# Mutating a minibinder against arsenate reductase BH3485

The target is arsenate reductase BH3485 from Synechococcales.

Target sequence: MAPPIKVYSYSRCSTCRKALAWLDANNLAYEVVDITIAPPSKEVLSLAFERLVRRQLLFNTSGQSYRALGAQVVKAMSDDDALTALAADGRLIKRPFVALPSGDFLVGFKPEDWNQALLG

Starting minibinder, the first template: QHHHYSKEEKEIIRELLAIVLAMKDYLFKHHPDEDSPEVEKGILPPRSDEEKDLMDQLNELEVLFADMIQQ

Computed backbone of the complex, before any changes:
């Protein structure tokens, strides 16, 4: 059995609400995990990093956790240190972080990308 | 890609970096992320998608200008 679409989200995140509304509108089944309580593991984040063009796409640059680190510090991290930091602080991870049944990932809500990945 | 910048060029780049940092500070103070206490309490509206994209761009410019100053 393929696992359901797993959405790591934060309840007060407007982008996350838009993504869940999009899934509902398209009759796609999913489960929700609070990214601040149970963030994706370092292993899951490493797999997502392998699929993404740039590791920077994994970072929630808008929040206090990223601001506390600073953009220059994040740029200077090794890949391993970046994955460790992301796994240790779910507020640092770009949301929604979505694990697909295919083993692929969606990070952030871009309707065009979601259409292609889930409806195309 | 690797470029050596003159003293005058670095002074301009430092001014641009200062503007970027000021814009980031303004956005963070007045349009905070959804997990801030002020948004949770309904005191401030959450950052729009356009403002999130702007913050991403400002972070990229900060890194770029900081790197350019070191060259």
């Amino acid at each position: 059995m393929a696992p359901p679409i797993k959405v790591y989200s934060y309840s007060r995140c407007s982008t996350c609400r838009k993504a869940l509304a999009w899934l509902d509108a398209n009759n796609l089944a999913y489960e929700v995990v609070d990214i601040t309580i149970a963030p994706p593991s370092k292993e899951v984040l490493s797999l997502a990093f392998e699929r993404l063009v740039r590791r920077q796409l994994l970072f929630n640059t808008s929040g206090q956790s990223y601001r506390a680190l600073g953009a220059q510090v994040v740029k200077a991290m090794s890949d391993d240190d970046a994955l460790t930091a992301l796994a240790a602080d779910g507020r640092l991870i770009k949301r929604p972080f979505v694990a697909l049944p295919s083993g692929d990932f969606l990070v952030g809500f871009k309707p065009e990308d979601w259409n292609q990945a889930l409806l195309g | 890609q690797h470029h050596h910048y003159s003293k005058e060029e670095k002074e301009i780049i430092r001014e641009l970096l200062a503007i970027v940092l000021a814009m980031k500070d303004y956005l963070f103070k007045h349009h905070p992320d959804e997990d801030s206490p002020e948004v949770e309490k309904g005191i401030l509206p959450p950052r729009s998608d356009e403002e999130k994209d702007l913050m991403d761009q400002l972070n990229e410019l900060e890194v770029l200008f900081a790197d350019m100053i070191q060259q």

Every structure and every change in binding described here is a prediction, and none has been measured.

1. What happens when the binder takes D25->R, R47->N and N59->K together? It is expected to be a far weaker binder, and the template stays. In the starting design, D25 forms a salt bridge with target R67, R47 hydrogen-bonds to target S62, and N59 rests against target Y66 and A71. The variant cannot be placed reliably, so its contacts are unknown. An arginine facing target R67 would plausibly be repelled, but the three mutations cannot be judged separately.

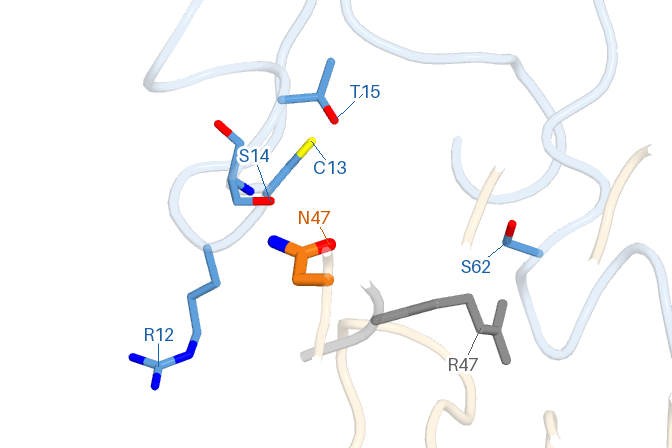
R47->N overlaid on the template's pose, with the old side chain in gray, the new one in orange and target R12, C13, S14, T15 and S62 in blue. Dashes in these pictures mark polar contacts in a single prediction; only those that persist from model to model count as bonds in the text.

2. What does R47->L do alone? The predicted effect is large and positive, and this design becomes the template. The loop residue gives up its hydrogen bonds to target S62 but still lies against it. Elsewhere, binder D33 leaves target S62 and R95 for Q64, hydrogen-bonding to its backbone, binder D53 gains a salt bridge with target K110, and binder F28 loses touch with target G63. Removing a positive charge may help on a surface so rich in arginine and lysine.

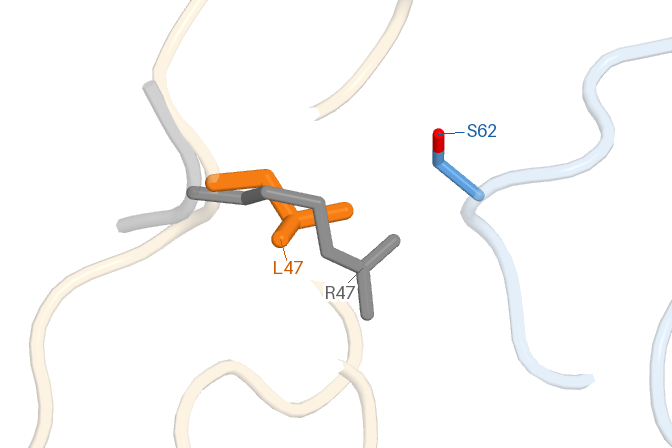
R47->L beside target S62.

3. How does the binder respond to F28->Q, E34->Q and E62->V? The variant is far inferior by the score and is dropped. In the template, F28 leans on target R67, E34 touches target R12 and C13 and pairs with R95, and E62 hydrogen-bonds to target Q72. No dependable model of the new complex emerges. An aromatic ring and two negative charges disappear at once, and any of them could matter.

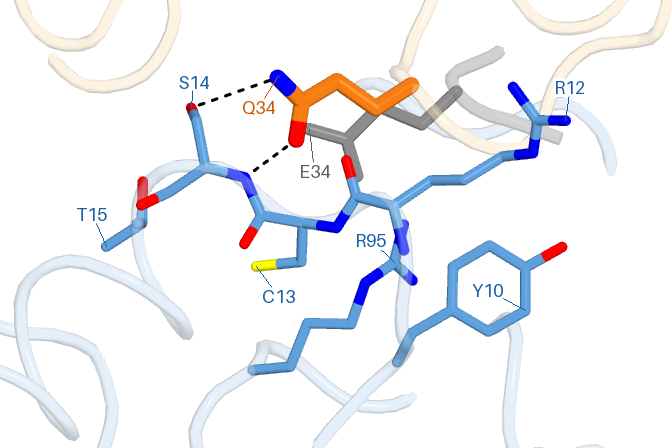
E34->Q with target Y10, R12, C13, S14, T15 and R95.

4. What about D35->M, P37->E and D67->E? This design is expected to be a stronger binder, and all three mutations enter the template. In the binder's loop, D35 touches target Y10 and forms a salt bridge with R91. M35 instead lies against target Y10, T36 and R91, and both its backbone and that of binder E34 hydrogen-bond to target R12. Binder F28 also regains target G63. Position 37 makes no lasting contact either way, while the longer E67 just reaches target K75. The methionine's broader contact is a tempting explanation, but it is not tested alone.

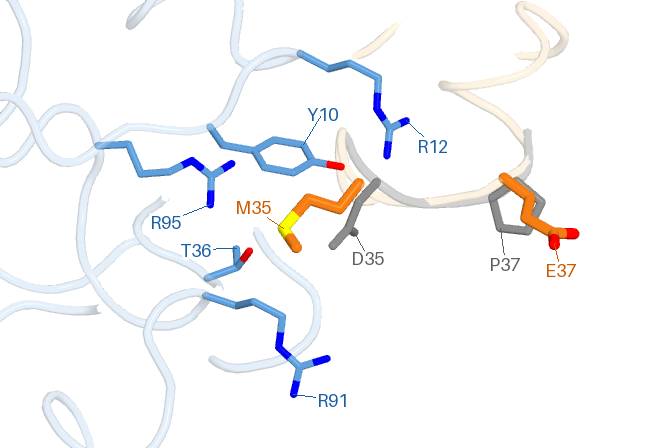
D35->M and P37->E with target Y10, R12, T36, R91 and R95.

5. What follows from M35->D, L47->M and E67->D? Predicted binding is about the same, so the template is kept. D35 loses target T36 but recovers the salt bridge with R91 and hydrogen-bonds to Y10 and, through its backbone, R12. M47 touches target S62 as leucine does, and D67 falls short of target K75. This patch of the target seems to accept either a charge partner or a flexible nonpolar chain at binder position 35.

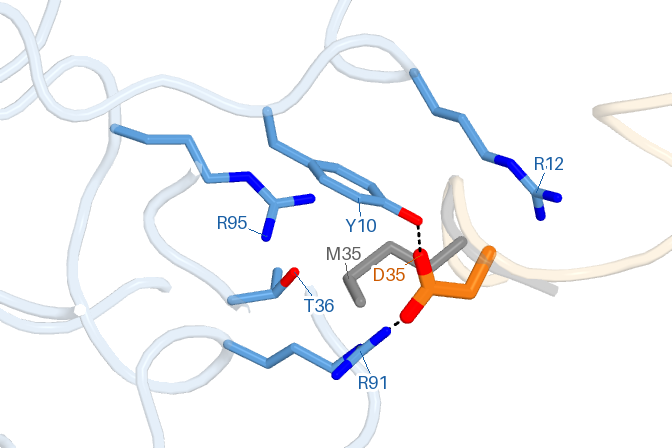
M35->D with target Y10, R12, T36, R91 and R95.

6. And L47->M by itself? Its predicted effect is negative, and leucine stays. Both side chains sit against target S62, and binder E34 even adds a hydrogen bond to the backbone of target S14, so the contacts do not explain the loss. Since the same mutation appears in step 5 at no net cost, its companions there apparently offset it.

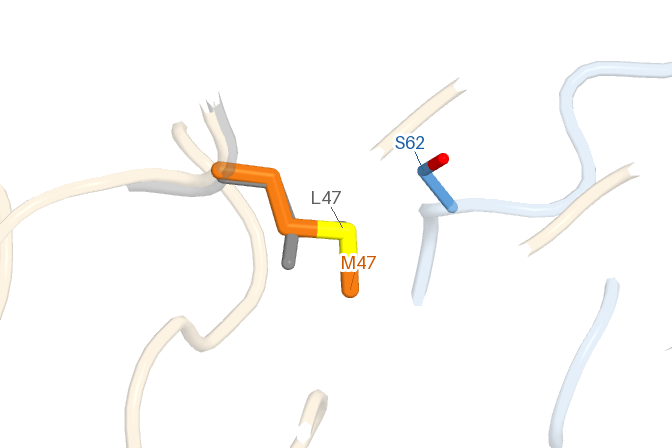
L47->M beside target S62.

7. Where do D33->A, E40->M and M55->L lead? By the score, the result is far inferior, and it is discarded. A33 still touches target Q64 but lacks the aspartate's hydrogen bond to its backbone. M40 contacts target Y10 and R12, with a backbone hydrogen bond replacing the salt bridge to R12. Binder residue 55 shifts from target T61 to S62. Binder D25 also loses target R67, and binder F28 loses target G63 and Q64, which suggests that the disturbance spreads to the first helix.

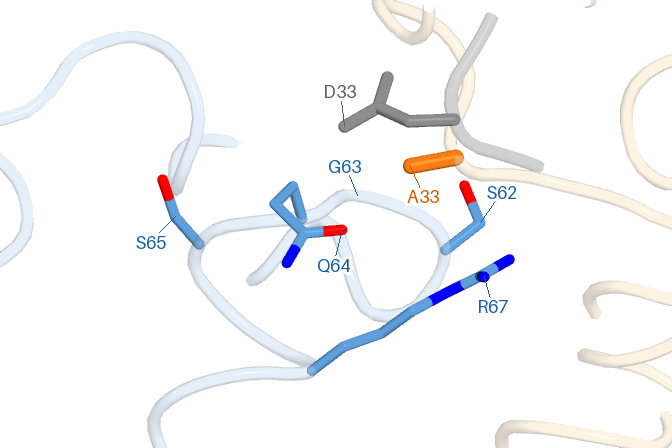
D33->A with target S62, G63, Q64, S65 and R67.

8. How do the loop mutations D33->I, E34->K and S36->L fare? A much weaker binder is expected, and none is kept. In the template, D33 bonds to the backbone of target Q64, E34 pairs with target R95, and S36 only grazes target R12. The variant's placement is uncertain, but losing two acids and bringing a lysine near those arginines probably spoils the charge match.

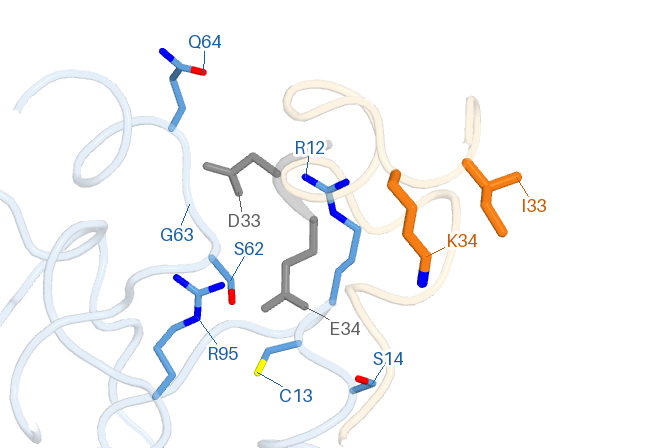
D33->I and E34->K overlaid on the template's pose, with target R12, C13, S14, S62, G63, Q64 and R95.

9. What is the effect of Q57->K? The two designs are roughly level by the score, and the template remains. Although position 57 lies in the binder's third helix, neither side chain keeps a contact with the target. A positive charge is presumably tolerated here because it stays clear of the interface.

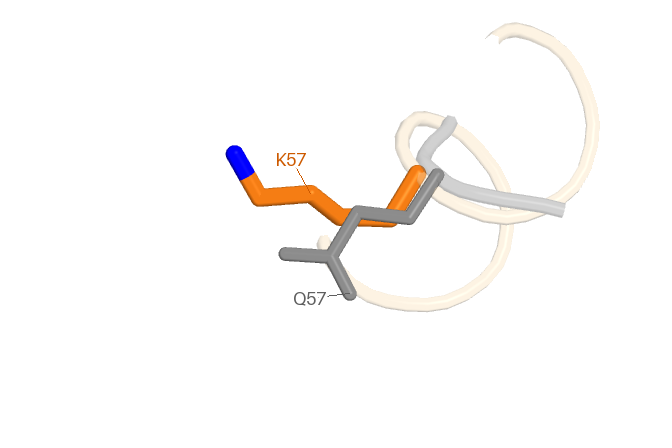
Q57->K, with no target residue near enough to be drawn.

10. What comes of D33->L, M35->L and E40->D? The predicted effect is strongly negative, so the template is unchanged. There is no trustworthy pose to inspect. Leucine cannot supply the side-chain hydrogen bond from D33 to target Q64, and it may fit target Y10, T36 and R91 differently from M35. The shorter D40 may struggle to reach target R12. Any of these could contribute.

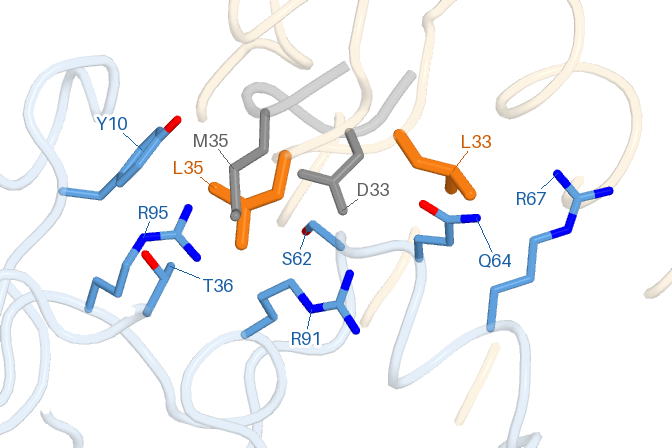
M35->L and D33->L with target Y10, T36, S62, Q64, R67, R91 and R95.

11. How does D49->Y compare with the template? It is far inferior by the score and is set aside. D49, in the binder's third helix, hydrogen-bonds to target T15 and forms a salt bridge with target K18. The tyrosine instead lies against target F109 and bonds to its backbone, while binder F28 loses target Q64. The new aromatic contact apparently does not repay the loss of a well-placed carboxylate.

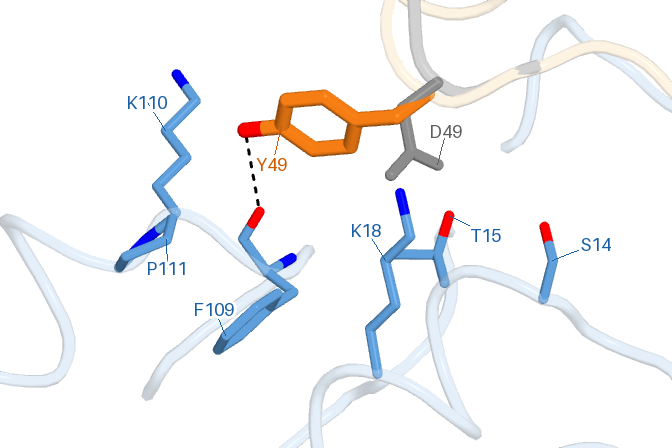
D49->Y with target S14, T15, K18, F109, K110 and P111.

12. What if F28->L, D33->N and D56->N are combined? Binding is predicted to be far weaker, and the mutations are left behind. In the template, F28 and D33 both meet target G63 and Q64, with F28 also reaching R67, while D56 hydrogen-bonds to target T61 and pairs with K94. The variant has no reliable binding geometry. Asparagine is about the size of aspartate, so lost charge is a possible cause, as is the missing ring.

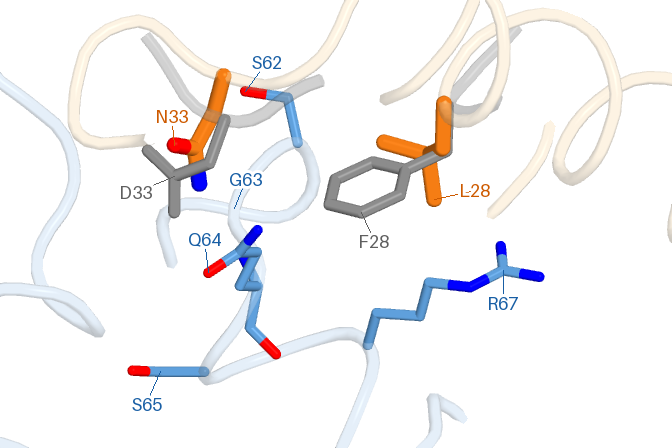
D33->N and F28->L with target S62, G63, Q64, S65 and R67.

13. What does the single mutation D25->V bring? A large negative effect is predicted, and aspartate stays. D25, in the binder's first helix, forms a salt bridge with target R67, whereas valine finds no stable partner. With no other contact changing, that charge pair looks important, although valine's low preference for helices may add to the cost.

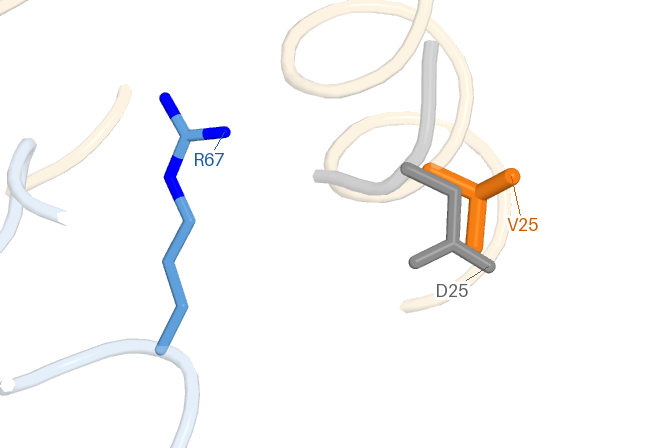
D25->V beside target R67.

14. How does the loop take L47->F? The variant is expected to be a weaker binder, so leucine is retained. The ring still touches target S62, but binder F28 moves from target G63 and Q64 to S62. Binder E34 loses its backbone hydrogen bond to target R12, while binder D56 gains one to target T61. The extra bulk may nudge the binder into a less favorable fit.

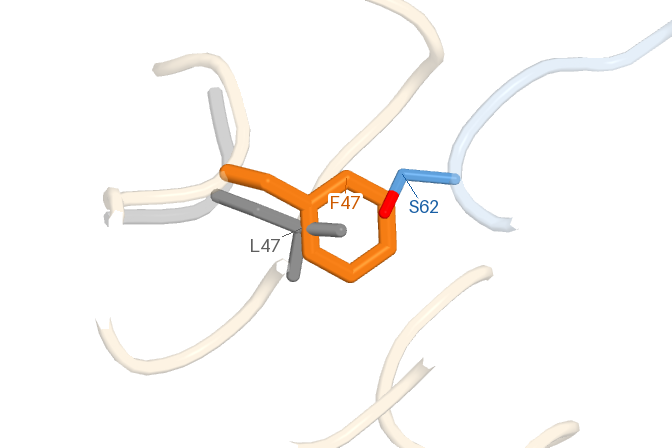
L47->F beside target S62.

15. What do three aromatics, E34->Y, M55->F and E67->F, do? They make a design far inferior by the score, which is not carried forward. Y34 touches target C13 and R95 but loses the salt bridge to R95 and the backbone hydrogen bond to R12. F55 meets target S62 instead of T61, and F67 loses the glancing contact with target K75. Among other shifts, the salt bridge from binder D53 to target K110 breaks. The added rings seem a poor exchange for these polar links.

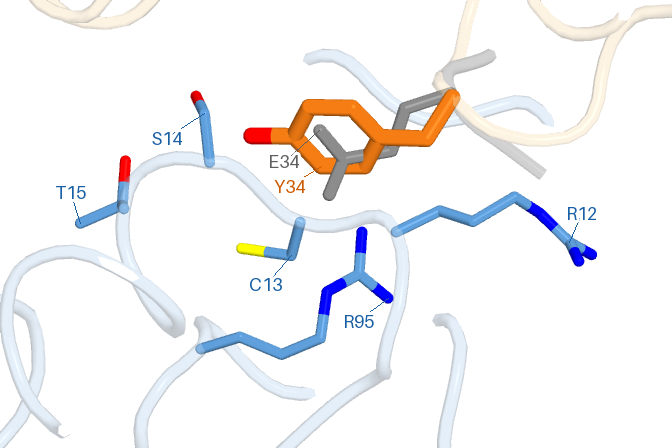
E34->Y with target R12, C13, S14, T15 and R95.

16. What results from E15->Q, H30->N and L47->M? The predicted effect is negative, and the template holds. Positions 15 and 30, in the binder's first helix, have no persistent target contact before or after, and M47 touches target S62 as leucine does. L47->M alone has a similar outcome in step 6, so it may account for this one.

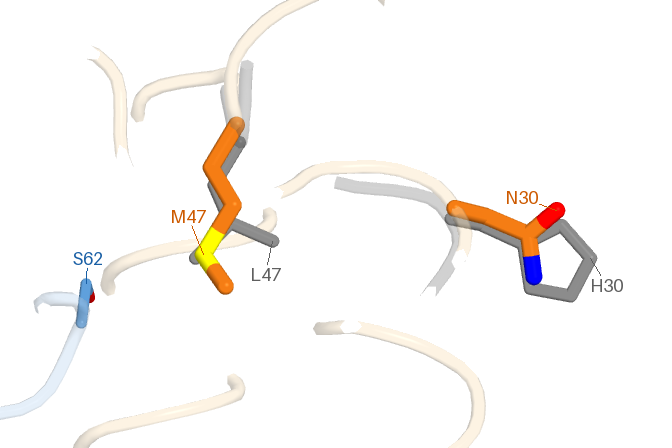
L47->M and H30->N with target S62.

The best design is the template from step 4, which carries R47->L, D35->M, P37->E and D67->E. It is expected to be a far stronger binder than the start, and its interface is modelled with confidence.

Final sequence: QHHHYSKEEKEIIRELLAIVLAMKDYLFKHHPDEMSEEVEKGILPPLSDEEKDLMDQLNELEVLFAEMIQQ

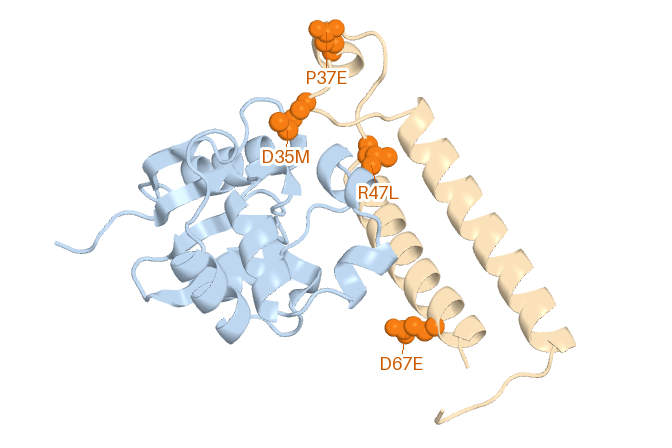
The final complex, with the target in pale blue, the binder in pale orange and the side chains that differ from the start as orange spheres.

The predictions favor a binder that meets this target's arginines and lysines with acidic side chains. Single mutations give the clearest support to D25, facing target R67, and D49, facing target T15 and K18. Binder E34, E40, D53, D56 and E60 pair with target R95, R12, K110, K94 and R54, respectively, although their individual worth is untested. Binder F28 and D33 cover target G63 and Q64, and every combination that alters either is predicted to bind far more weakly.

At binder position 47, beside target S62, the predictions prefer a compact nonpolar leucine to arginine, methionine or phenylalanine. Position 35 appears to accept methionine or aspartate against target Y10 and R91. The third helix completes the modelled interface, with M55 on target T61 and with N59, E62, V63 and A66 along the target stretch from Y66 to K75. The changes to avoid, on this evidence, are neutralizing or reversing the acids at 25, 33, 34, 40, 49 and 56, and adding aromatic bulk where a smaller side chain already fits.